The problem at this site on the DUF6883 domain-containing protein from Entotheonella is one of mixed chemistry. Nonpolar side chains on its strands lie among charged and polar groups, with acidic loops alongside, so a binder must cover greasy surface without stranding charges away from water. Structures and binding effects here, however plausible, are computed rather than measured.

Target: MKLPEGEKAMIPEGKLRNYCLNESHPRGRNKARVFRRALGVTADNPQLLERLIRQSAVEGDAVVLRQDAYGIYYRVELEVEGLHQRERLRTLWIIRHDEEVPRLISAFIV

Starting nanobody: QVQLQESGGGLVQPGGSLRLSCAASGDISSILAMGWYRQAPGHQRELVAVKREYGPAGYTESVKGRFTISRDNARKMVYLQMNSLKPEDTAVYYCNAVYISKRGGRPVVRMYWGQGTQVTVSS

Co-folded model of the target and the binder:
């Protein structure tokens, strides 16, 4: 199953630089370091990760995780070619009940 | 208010199939999504499947490929076709709806639940 409306997926402002690739983030720093080691991507060069995230939104295999009053939450996985080996990119999304397009919550290498 | 009534539960052997139905009534012109949750004894209620008014269905990992949710929007019905049933699928299954209600003329998103229907998978 594919993420609904994935071709129109939205990446919130600052999500990549300030969270996914922020090696000083309290909760995300280890995952950000893995992005650097596995893909060569850092906050200074986020464009490859953005392209992979948008690719995951269109091509990745999606499952529903949960629903609450805010929206429906999806997990998407995509295999990607890393610097040294193939890696598995996991992206997490919400589709708010009053919206139609997925919004990125987080991304990391599993 | 939206009212939800489930039917179709029962006892079935492993590998068998059941089809659950849920009828929505009341002010249902604003239903955004319908779905199914389940709760086994000693466990939290968990999402099984969800279907927005338009677009593809969503499933949790444990039921993907075995369960199919569908909607009949004209009849305000949602269904869950459950195939290849396992003892781990034993639970009370609840219909769920997400809808817009008005409060003082302002739209508010609300969630409602049915009373549940028992599904038991055992030999």
């Amino acid at each position: 199953m594919k993420l609904p409306e994935g071709e129109k997926a939205m990446i919130p402002e600052g999500k990549l630089r300030n969270y996914c690739l922020n090696e000083s983030h309290p909760r995300g720093r280890n995952k950000a370091r893995v992005f650097r080691r596995a893909l060569g991507v850092t906050a200074d060069n986020p464009q490859l990760l953005e392209r992979l995230i948008r690719q995951s939104a269109v091509e990745g295999d999606a499952v529903v995780l949960r629903q609450d009053a805010y929206g429906i939450y999806y997990r998407v996985e995509l295999e990607v070619e890393g610097l040294h080996q193939r890696e598995r990119l996991r992206t997490l999304w919400i589709i708010r009940h009053d919206e139609e397009v997925p919004r990125l919550i987080s991304a990391f290498i599993v | 208010q939206v009212q939800l009534q489930e039917s179709g539960g029962g006892l079935v052997q492993p590998g068998g199939s059941l089809r659950l139905s849920c009828a929505a009534s009341g002010d249902i012109s604003s239903i955004l999504a319908m779905g199914w949750y389940r709760q086994a004894p000693g466990h939290q209620r968990e999402l099984v499947a969800v279907k927005r008014e338009y677009g593809p269905a969503g499933y949790t990992e444990s039921v993907k490929g075995r369960f199919t949710i569908s909607r009949d929007n004209a009849r305000k019905m949602v269904y869950l076709q459950m195939n290849s049933l396992k003892p781990e699928d034993t639970a009370v299954y609840y219909c769920n709806a997400v809808y817009i209600s008005k409060r003082g003329g302002r739209p508010v998103v609300r969630m409602y639940w049915g009373q549940g229907t028992q599904v038991t998978v055992s030999s």

Numbering is sequential along each chain, not by an antibody scheme. Initially, the binder's Leu47 and Val50 cover target Val64, its Tyr59 pairs backbones with that residue, and its Glu61 and Lys64 form salt bridges to target Arg75 and Asp61. Binder Arg52 rests on target Ile72, while CDR3 meets target Gln67 and His97. Each mutant is compared with the baseline, the best design so far, and is carried forward only where stated.

The interface after A57R+P107G is plausibly less stable. In the baseline, CDR2's Ala57 only grazes target Met1, and CDR3's Pro107 has no lasting partner. The mutant cannot be placed reliably, and these sparse contacts do not explain why.

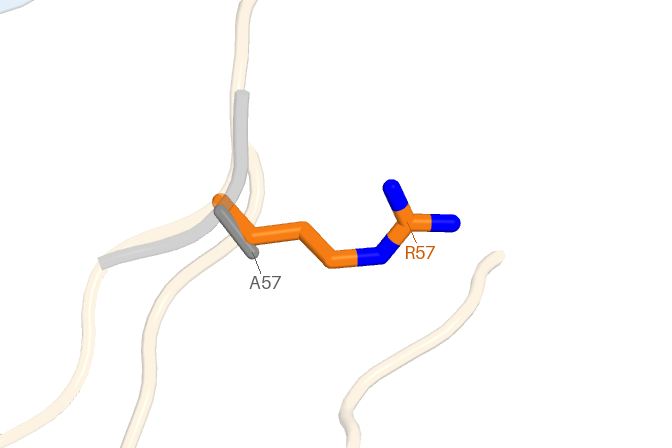
A57R, with no target residue near enough to draw; close-ups show old side chains in gray, new ones in orange and target residues in blue. The close-ups each come from a single predicted structure, whose polar contacts are dashed; the text follows the consensus of the predictions, so the two can differ.

G55R+I100R is predicted to leave the nanobody a stronger binder, and becomes the baseline. Neither position previously holds the target. Now Arg55 in CDR2 lies against target Glu100 and forms a salt bridge, while Arg100 in CDR3 brushes target Asp98. Positive charge probably suits this acidic loop, though the swaps' contributions are not separated.

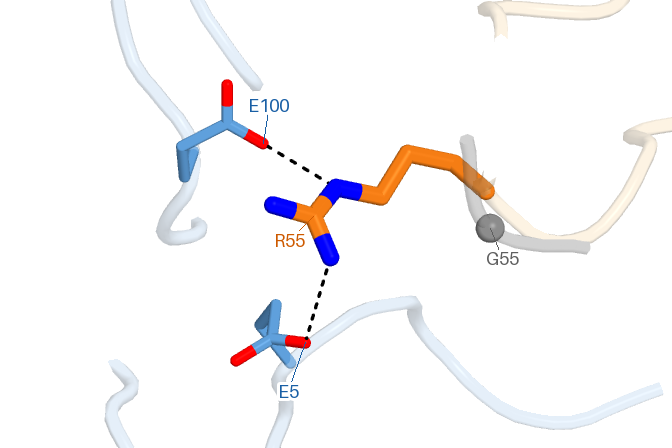
G55R with target Glu5 and Glu100.

With R52N in place, predicted binding is far weaker than for the baseline. CDR2's Arg52 covers target Ile72, hydrogen-bonds to the Glu99 backbone and pairs with Glu100. No dependable binding mode emerges with asparagine, which presumably lacks the reach and charge for these combined jobs.

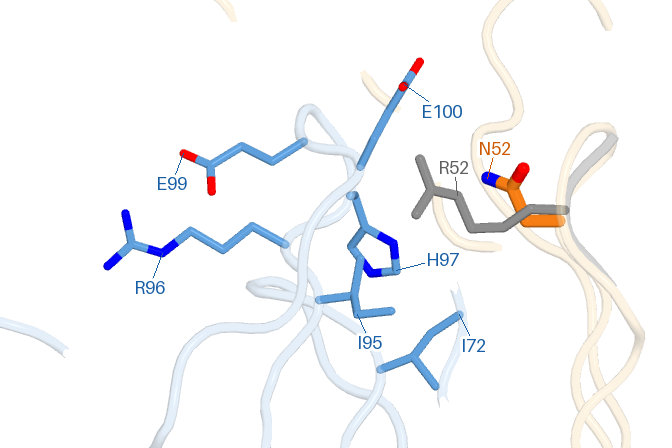
R52N with target Ile72, Glu99 and Glu100.

With N96Q, the binder may well bind less avidly in the model. Both amides hydrogen-bond from CDR3 to target Gln67, and binder Met111 gains contact with target Asp68, so the contacts leave the decline unexplained.

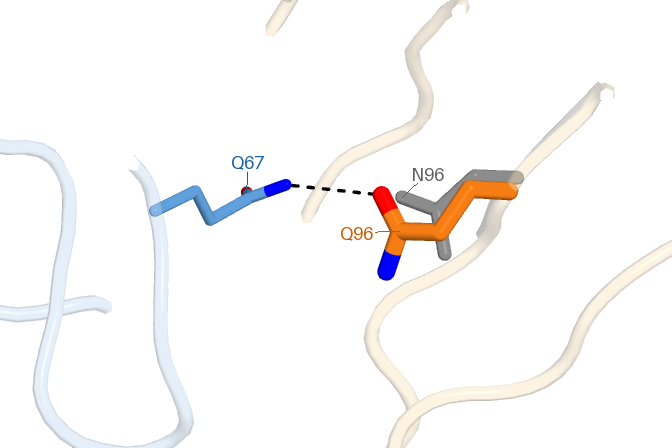
N96Q with target Gln67.

The short prediction for R52K+R106G: likely worse binding. Lys52 still covers target Ile72, but bonds to the Arg96 and His97 backbones instead of reaching Glu99 and Glu100. Binder Val98 also loses target Gln67 and His97. CDR3 position 106 has no steady partner either way, suggesting that lysine's charge cannot replace arginine's broad, forked tip.

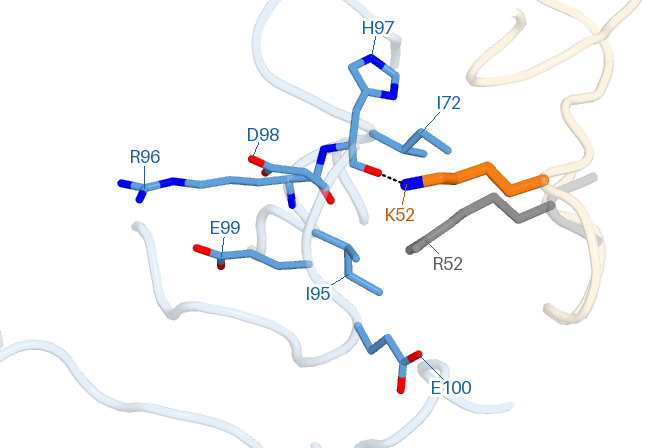
R52K with target Ile72, Arg96, His97, Glu99 and Glu100.

The modelled interface after R52Y+V98T is plausibly less stable. Tyr52 keeps target Ile72 and hydrogen-bonds to His97, but neither it nor binder Arg55 forms a salt bridge to target Glu100. In CDR3, Thr98 gains a hydrogen bond to target Gln67 as binder Asn96 loses one. The missing charge pairs may outweigh the new bonds.

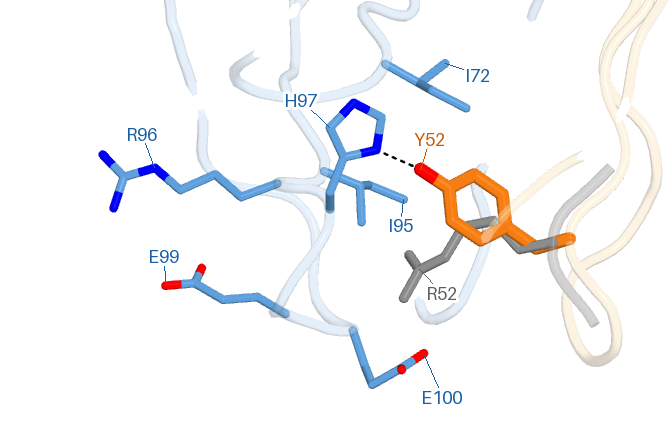
R52Y with target Ile72, His97 and Glu100.

R52H+V109Q is expected to leave the nanobody a weaker binder. His52 engages target His97 and its backbone, giving up Ile72, and both salt bridges to Glu100 disappear. In CDR3, Val109's nonpolar contact with target Ala69 gives way to glancing touches from glutamine. Either swap could be responsible.

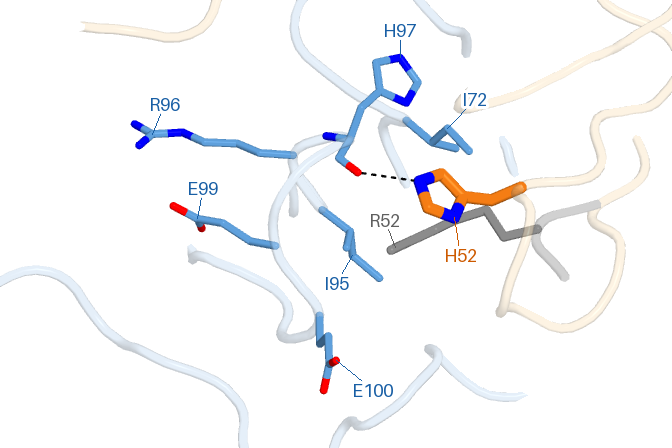
R52H with target Ile72, His97 and Glu100.

With G58F+V98S in place, computed binding falls far below the baseline's, and the mutant's position is uncertain. CDR2's Gly58 skims target Met1 and Val64, where a ring may not fit. Serine could also sacrifice Val98's nonpolar contact with target Gln67 and His97.

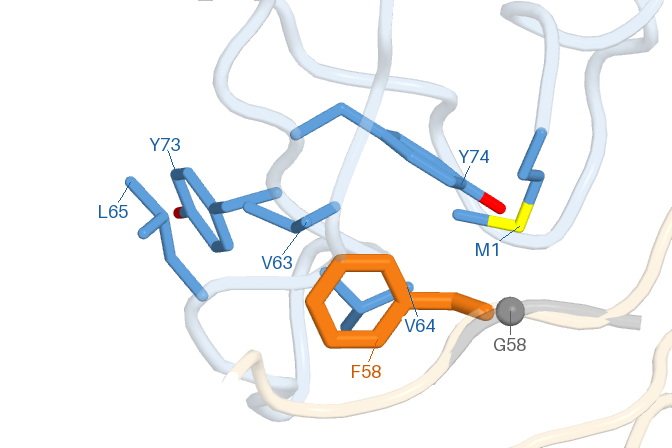
G58F overlaid on the baseline's pose, with target Met1, Val64 and Tyr74.

With A57D, the binder is predicted to bind far less avidly. Ala57 hardly reaches target Met1, yet aspartate leaves no trustworthy model of the complex. Since the arginine-bearing mutant also fares badly, this position may prefer a small, neutral residue, though the contacts do not establish that.

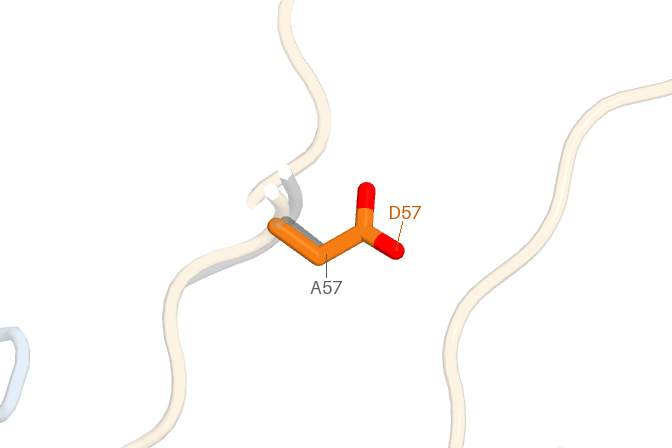
A57D, with no target residue near enough to draw.

The short prediction for L32I+Y59L: likely no change. In CDR1, isoleucine rests on target His97 as leucine does. In CDR2, Leu59 preserves the hydrogen bond to target Val64, which runs between backbones and so needs no aromatic ring.

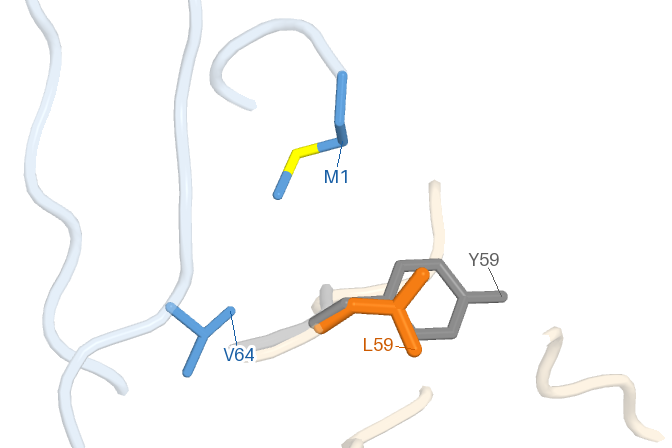
Y59L with target Met1 and Val64.

The interface after R55E is plausibly less stable, by prediction. Reversing the charge removes this residue's salt bridge to target Glu100 and puts a carboxylate near target Glu5. Binder Arg52 loses its own Glu100 bridge too. This single swap supports a preference for positive over negative charge here.

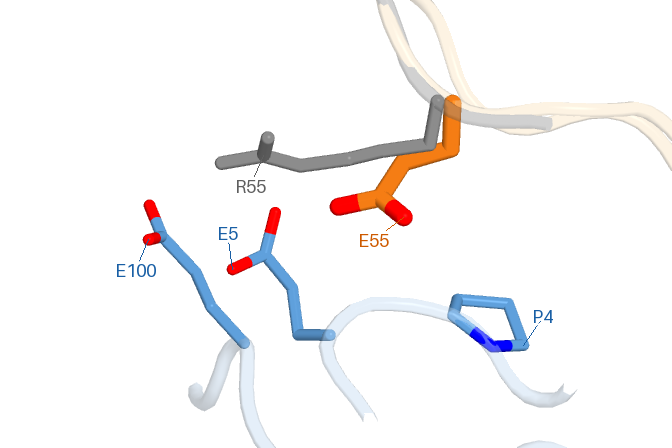
R55E with target Pro4, Glu5 and Glu100.

P107G+M111F leaves the nanobody a stronger binder in the model, and is the new baseline. In CDR3, Met111 just grazes target Gln67, whereas Phe111 lies against both Gln67 and Asp68, although binder Asn96 loses its hydrogen bond. Position 107 still has no steady partner, making the broad ring the likelier contributor, though a change in loop flexibility could matter.

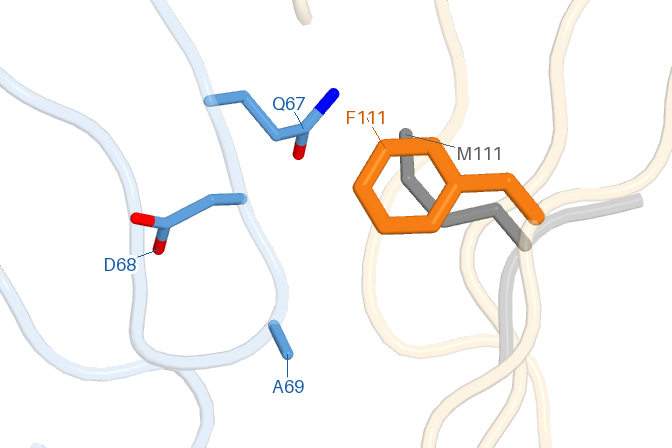
M111F with target Gln67, Asp68 and Ala69.

With P56I in place, predicted binding is stronger than for the baseline, and the swap is kept. CDR2's Pro56 scarcely meets target Pro4, while isoleucine settles against target Ile95 and Glu100. The binder's Ala57 backbone now bonds to target Tyr74, its Arg52 to the Arg96 backbone, and its Tyr59 rests on Met1. Better nonpolar fit apparently outweighs the losses, which include binder Arg55's bridge to Glu100 and Tyr37's bond to Gln67.

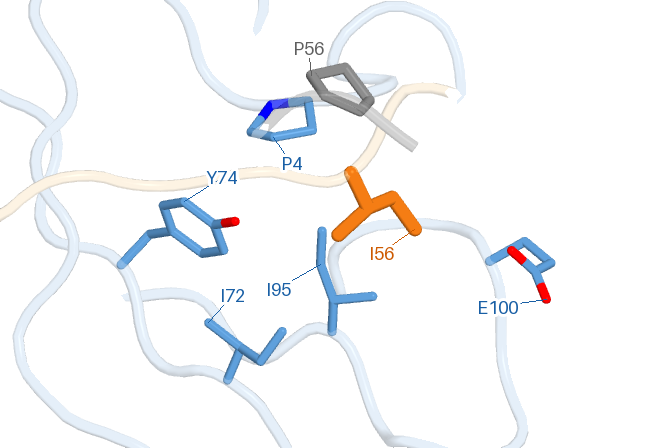
P56I, with the previous binder overlaid on the new pose, and target Pro4, Tyr74, Ile95 and Glu100.

With I56Y+G58F, the binder may well bind far less avidly, and the computation finds no convincing pose. Rings replace both the isoleucine against target Ile95 and Glu100 and the glycine near target Met1, Val64 and Tyr74. Crowding is plausible. Both mutants containing G58F fare very poorly, but neither isolates it.

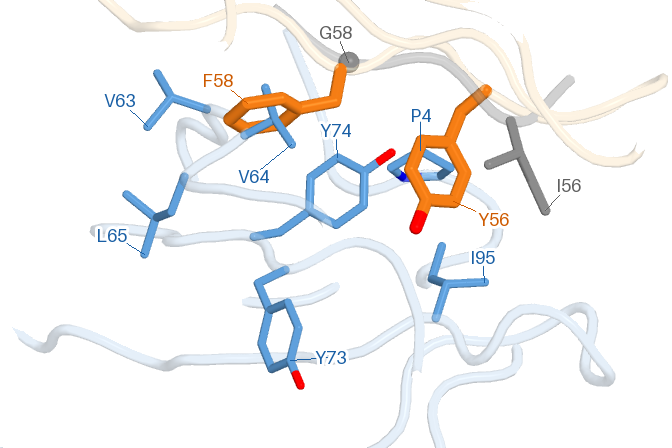
I56Y+G58F overlaid on the baseline's pose, with target Val64, Tyr74 and Ile95.

The short prediction for R52Y+Y59W: likely much worse binding. Trp59 retains tyrosine's contacts with target Met1 and Val64. Tyr52 keeps target Ile72 and bonds to His97, but forfeits the Glu100 salt bridge and the backbone bonds to Arg96 and Glu99. That loss is the more evident explanation, and restored bonds from binder Tyr37 and Asn96 to target Gln67 do not compensate.

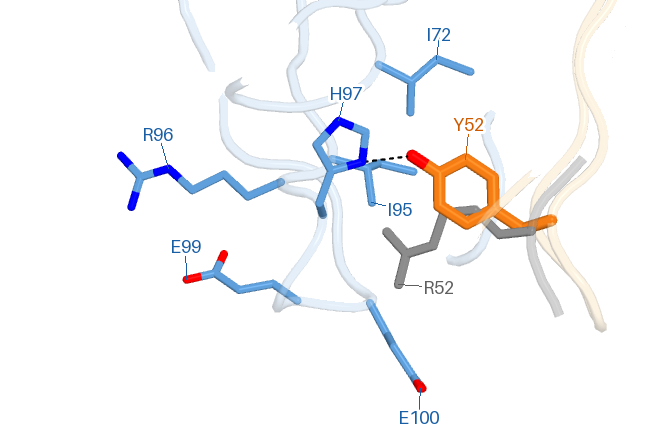
R52Y with target Ile72, Arg96, His97, Glu99 and Glu100.

The computed interface after I56W is plausibly less stable. Tryptophan rests on target Pro4 instead of Ile95 and Glu100, and the binder's Ala57 backbone loses its bond to target Tyr74. The indole seems too large for the space isoleucine fills.

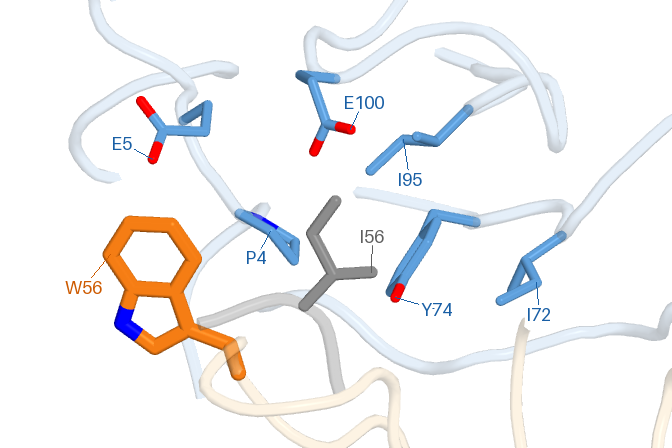
I56W with target Pro4, Tyr74, Ile95 and Glu100.

A33F is predicted to leave the nanobody a much weaker binder. CDR1's Ala33 only brushes target Gln67, whereas phenylalanine reaches target Ile72 and His97. However, binder Arg52 loses Ile72, and binder Val98 loses Gln67 and His97. The ring appears to displace more useful contacts than it makes.

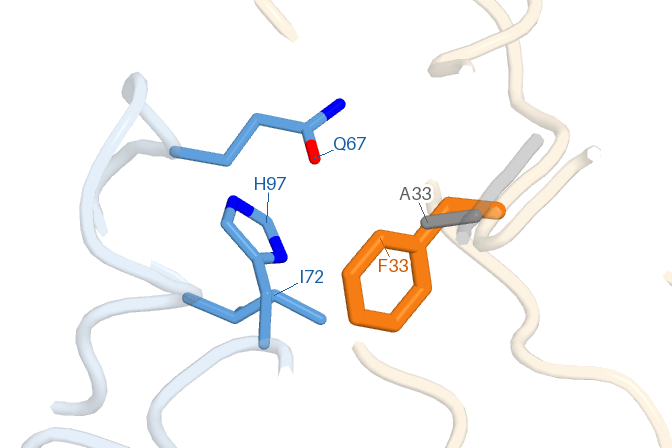
A33F with target Gln67, Ile72 and His97.

With V50R in place, expected binding is far weaker than for the baseline. CDR2's Val50 sits against target Ile72, and the mutant has no well-defined placement. A long, charged side chain probably cannot be accommodated on this nonpolar patch.

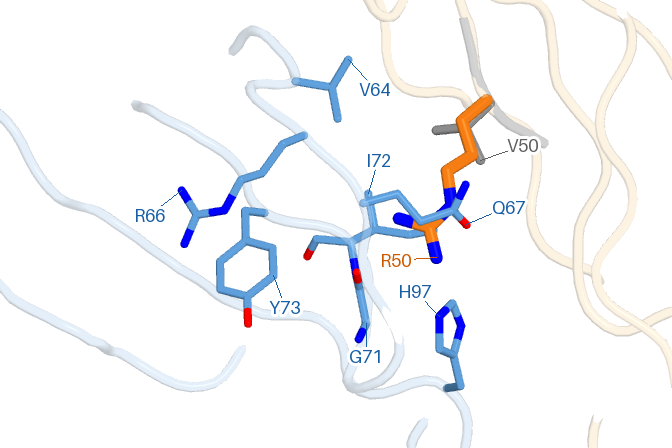
V50R overlaid on the baseline's pose, with target Val64, Arg66 and Ile72.

The best design carries G55R+P56I+I100R+P107G+M111F. Its predicted binding is far better than the starting nanobody's, and its interface is modelled with confidence.

Final nanobody: QVQLQESGGGLVQPGGSLRLSCAASGDISSILAMGWYRQAPGHQRELVAVKREYRIAGYTESVKGRFTISRDNARKMVYLQMNSLKPEDTAVYYCNAVYRSKRGGRGVVRFYWGQGTQVTVSS

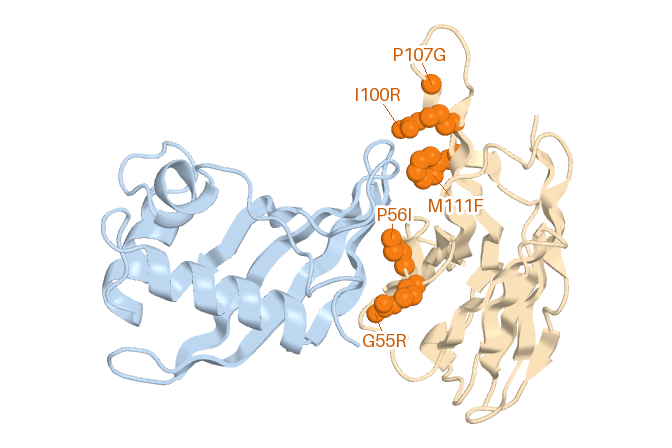
The final complex, with the target pale blue, the binder pale orange and side chains that differ from the start as orange spheres.

The predictions favor a CDR2 that combines positive charge with compact nonpolar side chains. Binder Arg52 is central, spanning target Ile72, the Arg96 and Glu99 backbones and the Glu100 carboxylate, and every mutant replacing it does worse. Binder Arg55 faces the acidic loops, ultimately pairing with target Glu5, while binder Val50 and Ile56 cover target Ile72 and Ile95. Binder position 59 pairs through its backbone and tolerates leucine. In CDR3, Val98, Val109 and Phe111 cover target His97 and the stretch from Gln67 to Ala69. Framework Leu47, Glu61 and Lys64 persist in the interface, but are untested.

The predictions disfavor acid at binder position 55, charge at 50 or probably 57, a longer amide at 96, and large rings at 33, 56 or probably 58. Added bulk appears useful only where it reaches new surface without dislodging its neighbors.